Mutating a nanobody against a TetR/AcrR family regulator

The starting design is a nanobody (VHH) modelled against a mostly helical surface of its target, a TetR/AcrR family transcriptional regulator from Mycobacteriales. All structures and binding changes described here are computed, and none was measured in the lab.

Target sequence: MPSDAIAQPATAELTGREARWERHNSERQKRILTSAVELIEERAAGAEVSVQQIADRAGLAKSVVYRQFSGRDDLDRRVRAFVLGQFAAALDASMSISVGTLDEILTRTISAVAEWITEHPRIHEFMGTGPTDYDDESIDAISSLKATIADSARATITEVGRSVGIDSSPFDSLPFAVVTMVEGTLTHWVRSADPKPSRDEIVADLAKYTWYMFDGVARSSGLTIDPHVELSTLIAELVSSDAQSRPD

Starting design: DVQLVESGGGLVQPGGSLRLSCAASGFTLRNFGMGWFRQAPGKEREFIGAIRKNSGKTYYEVSEKGRFTISRDNSKNTLYLQMNSLRPEDTAVYYCAADFFDTTKDEYTYWGQGTLVTVSS

Modelled complex:
Amino acid sequence: MPSDAIAQPATAELTGREARWERHNSERQKRILTSAVELIEERAAGAEVSVQQIADRAGLAKSVVYRQFSGRDDLDRRVRAFVLGQFAAALDASMSISVGTLDEILTRTISAVAEWITEHPRIHEFMGTGPTDYDDESIDAISSLKATIADSARATITEVGRSVGIDSSPFDSLPFAVVTMVEGTLTHWVRSADPKPSRDEIVADLAKYTWYMFDGVARSSGLTIDPHVELSTLIAELVSSDAQSRPD
Amino acid sequence: DVQLVESGGGLVQPGGSLRLSCAASGFTLRNFGMGWFRQAPGKEREFIGAIRKNSGKTYYEVSEKGRFTISRDNSKNTLYLQMNSLRPEDTAVYYCAADFFDTTKDEYTYWGQGTLVTVSS
């Protein structure tokens, strides 16, 4: 429990209906979402997964599932949010600049995307349909993911630029351009009958293209970056070099 | 994996203030839409407010406007709820919630276990 030690008794003091709602929001919801993901993974291409199948897998009555979710569209949206939240967290770990060279970070991140698409084709298919229903815009789940990853990468570039005393604005459009290239290329690639080139080759190609774009922007801003040096070390040296150059 | 842990609850006098914290682990908080909720004894859970991912724009339930402030500290991966001018009616268990999509409703995927706030004279 938190250091305040006060949170314990609320569920014990609630009515039976209120206590069911407490469990409902935490564990029951996760059971339903996990069951839905498992069933989507198991289905044949293009097959639908019924609410009855989900309820059966979760060990719940169909009526319980409908009380948790406001119909099929709500259920599907929340399954997409659940899956993309987990995937985004995994990609964020791959994108961490605390471990690896720039080359290694690009390669492992693109490899994680390629692996996910090839190992979860039914989930990938599911993500490409239906809106997120946020502001009534027809923004699908993949588009939302791309925007989120691009914004996260841009924030990191901005923070590094600030710490080393460099204007990062020339890089502002680069992350979204990269994410769009990688997602579109891998999506097209995985749909080919007998995809060419191999997964390792397409990952290496995309990492190389990403590096070329980054290097081009960096050089136009007066930077030369070695993609084979540990990135955290390179940043530390740039921060140290900038501090020595300042007139303070 | 993904986890939200609320803290900062406790006993406070009417008119007082508290700041609740929600520590996130297993994900980067700014990449998720976040919200605060509460549930008073014998009542339905109610929405307090939300903060959009990335932009950090906040939205509040009209009845709580001006007394409660949502903020976040991305470097600490922590969401906050500052509550001022507390009243006995604010007595409730307070929950933070997270979802990959921005939302202002009960559509959040991840929920904390809650922290109790008691406002009593």

Residues are numbered sequentially along each chain, not by an antibody scheme. In the binder's CDR3 loop, Phe100 and Phe101 lie against the target helices bearing Ala81 and Ser144, while Asp99 and Glu107 form salt bridges with target Arg77. Binder Thr109 and Tyr110 rest on target Phe82. CDR1 reaches target Gly85, Asp92 and Thr148, and CDR2 meets target Asp135, Thr148 and Asp151. Every mutation is made in the binder, and each mutant is compared with its parent, the best design so far.

Mutant 1. Lys53 in CDR2 hydrogen-bonds to target Thr148. How does K53D change binding? Result: It erodes predicted binding. The mutant cannot be placed reliably on the target, so its contacts are unknown. Aspartate is probably too short to keep the bond, and it also reverses the charge.

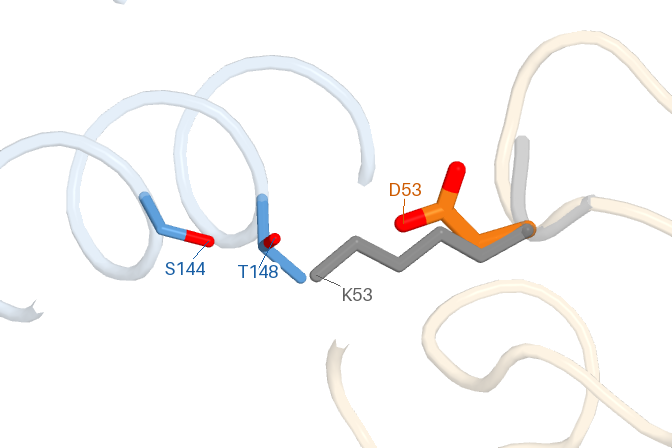
K53D overlaid on the parent's pose, with the old side chain gray, the new one orange, and target Ser144 and Thr148 blue. In every panel, a dashed line is a polar contact in that particular model; the description keeps to bonds found in a majority of the models.

Mutant 2. Phe100 in CDR3 nestles among target Ala81, Leu84, Gly85, Ala88, Leu145 and Thr148. Is F100T worth making? Result: Probably not, as binding is predicted to fall. No dependable pose emerges. Small, branched threonine likely leaves much of this largely nonpolar patch uncovered.

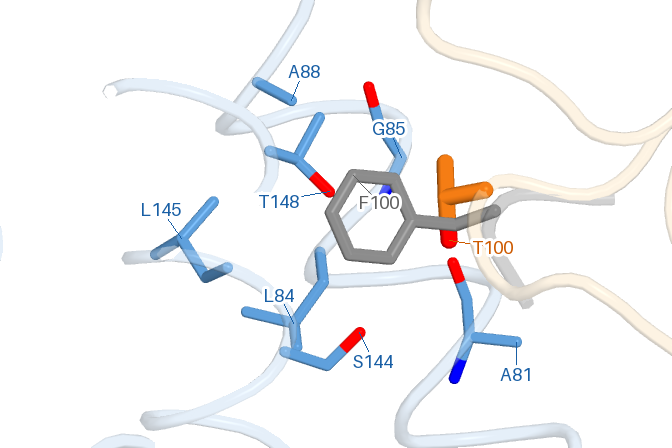
F100T overlaid on the parent's pose, with target Ala81, Leu84, Ala88 and Leu145.

Mutant 3. What is the net effect of F100N, which replaces the same ring beside target Leu84 and Leu145 with an amide? Result: A net loss in predicted binding. The placement is again uncertain. An amide would presumably give up water here without finding good hydrogen-bond partners.

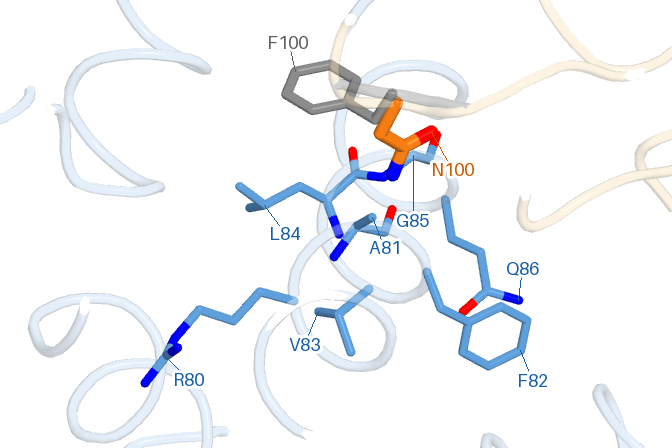
F100N overlaid on the parent's pose, with target residues Arg80 through Gln86.

Mutant 4. Thr104 in CDR3 makes no lasting contact with the target. What does T104K do to binding? Result: It boosts predicted binding, and this mutant becomes the parent. The lysine has no consistent partner either, though binder Tyr59 gains a hydrogen bond to target Asp135. A positive charge may suit the acidic target loop carrying Asp133 and Asp135.

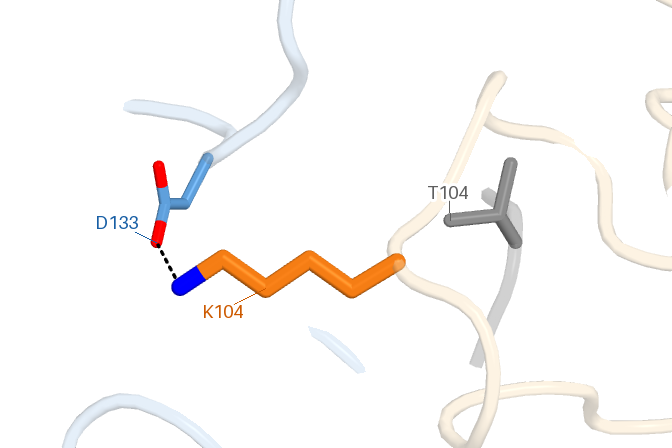
T104K, shown with target Asp133.

Mutant 5. In this parent, Asn54 in CDR2 only grazes target Asp151. Is N54G worthwhile? Result: Probably, yes. A gain in binding is predicted, and the mutation is carried forward. Glycine also grazes Asp151, and binder Tyr59 loses its new bond, so contacts do not explain the gain. Glycine's backbone freedom may ease the turn of the loop.

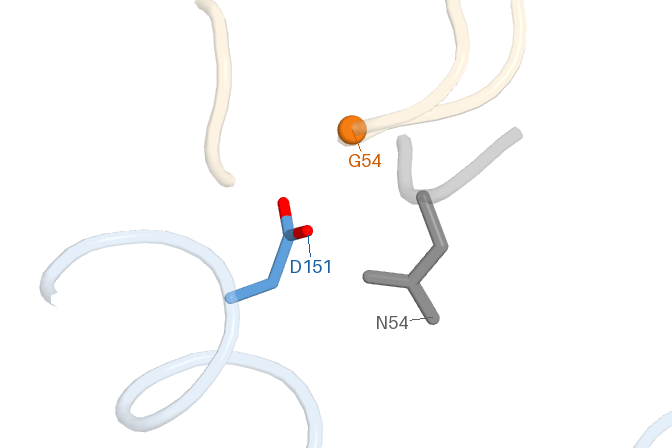
N54G, shown with target Asp151.

Mutant 6. Binder Gly54 now sits at the edge of target Asp151. What is the net effect of G54F? Result: A net loss in modelled binding. The ring lies against target Thr148 and Asp151, and binder Arg30 is no longer near the like-charged target Arg154. Both changes look helpful, but bulk or lost flexibility may cost more than they return.

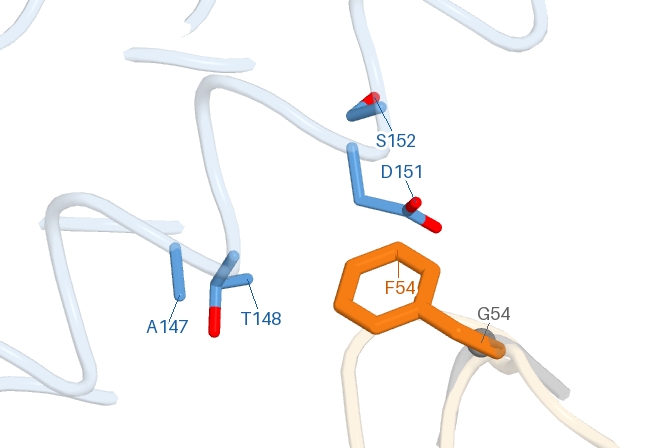
G54F, shown with target Ala147, Thr148, Asp151 and Ser152.

Mutant 7. Phe101 in CDR3 contacts target Arg77, Arg80, Ala81, Leu84, Ala141 and Ser144. How does F101V alter binding? Result: It weakens predicted binding. Valine reaches only target Ala81 and Tyr134, and binder Phe100 loses touch with Ala81. Binder Thr28 gains a backbone hydrogen bond to target Asp92, which apparently cannot replace the ring's broad packing across the helices.

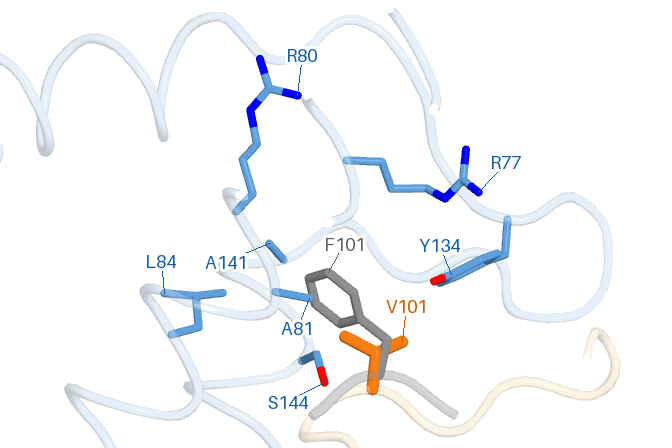
F101V, shown with target Arg77, Arg80, Ala81, Leu84 and Tyr134.

Mutant 8. Binder Phe100 covers the patch around target Leu84, Gly85 and Leu145. Is it worth adding a hydroxyl with F100Y? Result: Probably not, as binding is predicted to fall sharply. The new contacts cannot be assigned with confidence. The site may have neither room nor a polar partner for the hydroxyl.

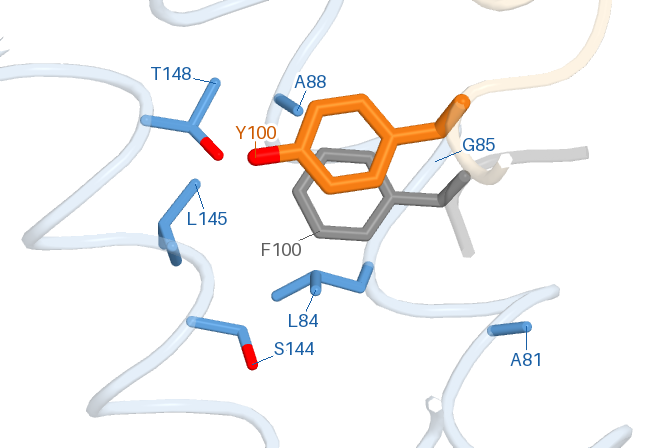
F100Y, shown with target Leu84, Gly85, Ala88, Leu145 and Thr148.

Mutant 9. Glu107 in CDR3 pairs with target Arg77 and leans on Arg78, close to the target's negatively charged Asp74. What is the net effect of E107D? Result: Essentially none is predicted, so the parent stays. Aspartate keeps the salt bridge, touches both arginines and remains near Asp74, while binder Val93 loses contact with target Thr15. The balance of attraction and repulsion is probably little changed.

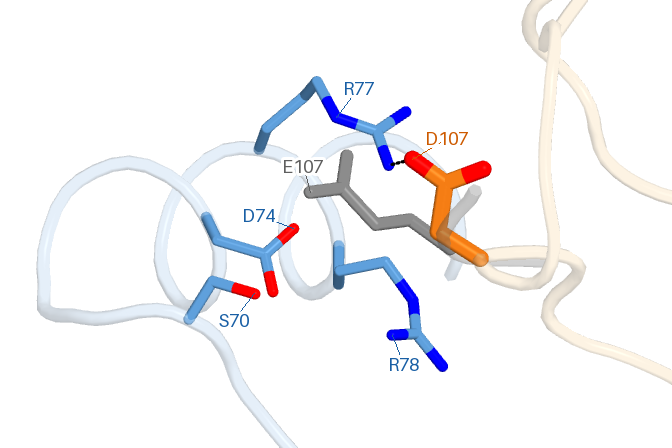
E107D, shown with target Ser70, Asp74, Arg77 and Arg78.

Mutant 10. Binder Lys53 donates a hydrogen bond to target Thr148. How does K53H affect binding? Result: It erodes predicted binding severely, leaving no trustworthy pose. Histidine, like aspartate, lacks lysine's reach and dependable positive charge, which suggests that one or both matter here.

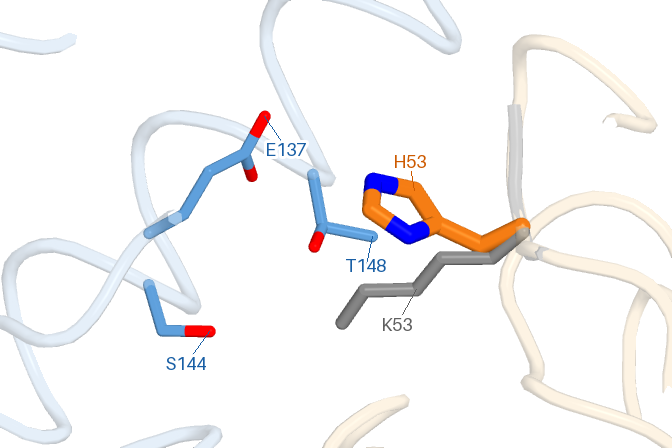
K53H overlaid on the parent's pose, with target Glu137, Ser144 and Thr148.

Mutant 11. Gly26 in CDR1 just brushes target Ala89. Is G26D worth making? Result: Not for binding, where little change is expected, and it is not kept. Aspartate brushes the same residue, and binder Thr103 picks up contact with target Tyr134. Position 26 seems too peripheral to matter much.

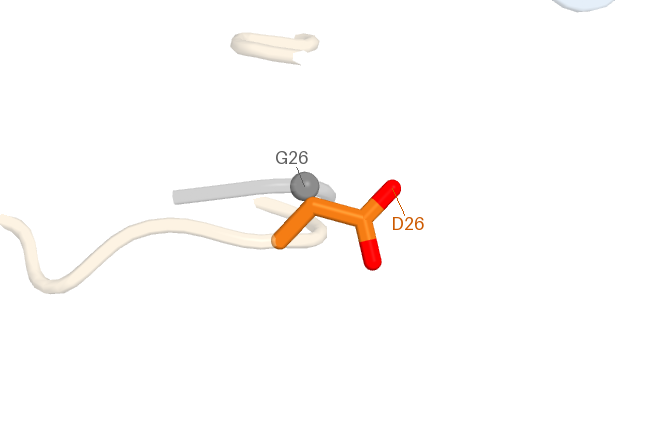
G26D, with no target residue near enough to draw.

Mutant 12. Tyr108 in CDR3 has only glancing contact with target Gln29 and Arg78. What is the net effect of Y108N? Result: A large net loss in predicted binding, with no reliable placement. Such light contacts do not account for it. The tyrosine may instead support the shape of CDR3.

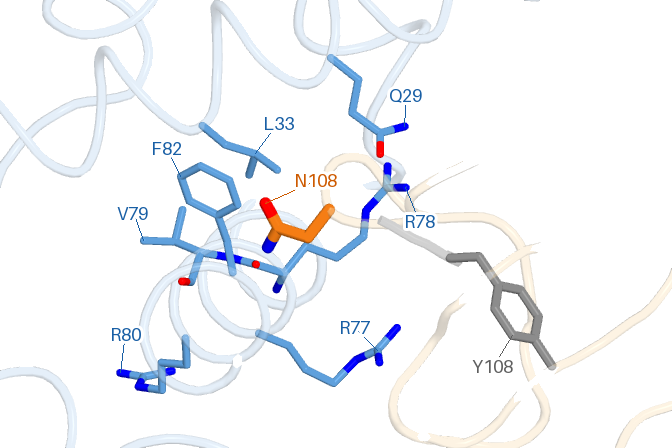
Y108N overlaid on the parent's pose, with target Gln29, Leu33, Arg78 and Phe82.

Mutant 13. In the current parent, Lys104 lightly touches target Asp135. How does K104D change binding? Result: It lowers predicted binding. Aspartate finds no regular partner, and binder Arg52 loses its salt bridge to Asp135. With lysine ahead of both threonine and aspartate, a preference for positive charge near this acidic loop is plausible.

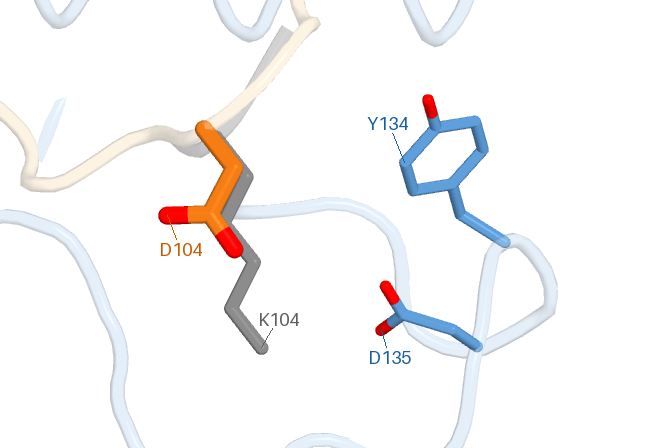
K104D, shown with target Tyr134 and Asp135.

Mutant 14. Binder Glu107 still bridges to target Arg77, touches Arg78 and lies near Asp74. Is E107A worthwhile? Result: Probably, yes. Binding is predicted to rise, and this mutant becomes the parent. Alanine keeps the Arg78 contact while shedding both the salt bridge and the like-charge pairing. Repulsion from Asp74, which E107D retained, may have outweighed the bridge, especially as binder Asp99 also pairs with Arg77.

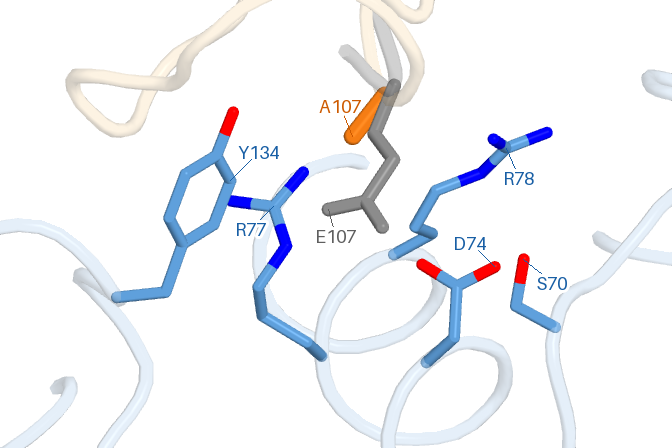
E107A, shown with target Asp74, Arg77, Arg78 and Tyr134.

Mutant 15. Arg52 in CDR2 forms a salt bridge with target Asp135. What is the net effect of R52K? Result: No appreciable effect is predicted, and arginine stays. Lysine pairs with target Asp136 instead, so the acidic loop appears to offer comparable partners for either positive side chain.

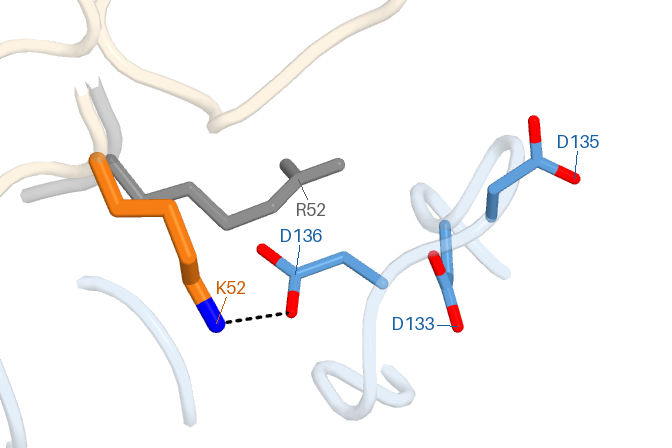
R52K, shown with target Asp133, Asp135 and Asp136.

Mutant 16. Binder Phe100 spans the surface that includes target Ala81, Leu84 and Ala88. What does F100H do to binding? Result: It greatly reduces predicted binding, and the pose is unresolved. Histidine is aromatic but smaller and more polar. Taken with the other mutants here, this suggests that the site favors both phenylalanine's shape and its nonpolar character.

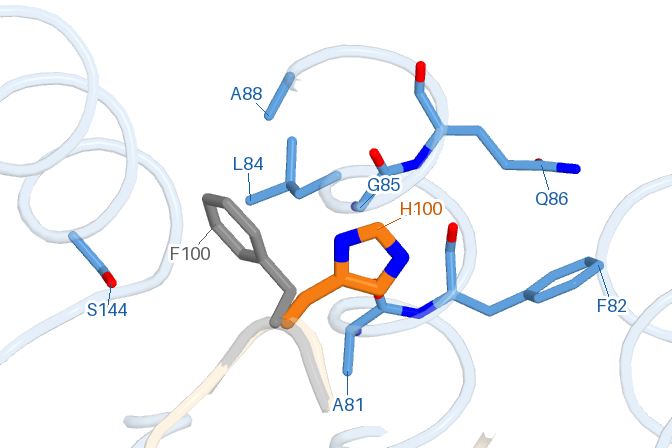
F100H overlaid on the parent's pose, with target Ala81, Leu84, Gly85 and Ala88.

Mutant 17. Binder Gly26 makes marginal contact with target Ala89. Is G26S worth making? Result: Not for binding, which is expected to stay about level, so the parent is retained. Serine's contact is just as marginal, though binder Tyr110 gains a hydrogen bond to the backbone of target Phe82. As with aspartate, this edge position seems tolerant.

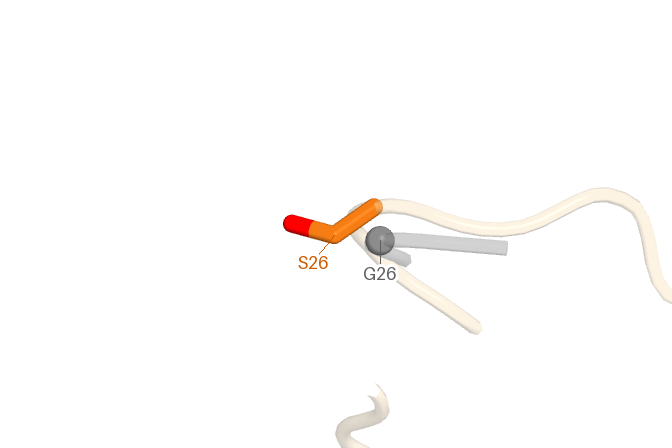
G26S, with no target residue close enough to show.

The best design overall is N54G+T104K+E107A. Its predicted binding is far better than that of the starting design, and its interface is modelled with moderate confidence.

Final design: DVQLVESGGGLVQPGGSLRLSCAASGFTLRNFGMGWFRQAPGKEREFIGAIRKGSGKTYYEVSEKGRFTISRDNSKNTLYLQMNSLRPEDTAVYYCAADFFDTKKDAYTYWGQGTLVTVSS

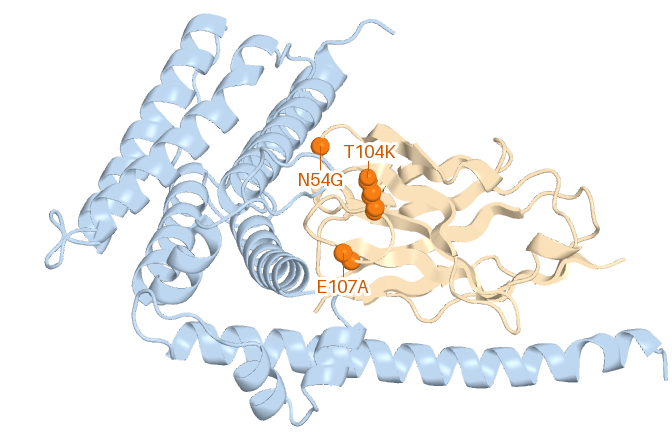
The whole final complex, with the target pale blue, the binder pale orange and the side chains changed by N54G+T104K+E107A as orange spheres.

What does this target want from a binder? The predictions favor a core of binder Phe100 and Phe101 covering the helical surface around target Ala81 and Leu84. They also favor a long, positive Lys53 reaching target Ser144 and Thr148, and Tyr108, which perhaps supports CDR3. Near the target's acidic loop they favor lysine at binder position 104 and accept arginine or lysine at 52. Small residues fare best among those tried at binder positions 54 and 107, glycine and alanine respectively. The final model also pairs binder Asp99, Arg30 and Arg45 with target Arg77, Asp151 and Glu22, in that order, though no mutant tests those bridges.

The predictions argue against polar replacements for binder Phe100, even tyrosine, and against shrinking Phe101 or Tyr108. They also disfavor a shorter side chain at binder position 53, a bulky ring at 54, and negative charge at 104 or 107, where target aspartates lie nearby.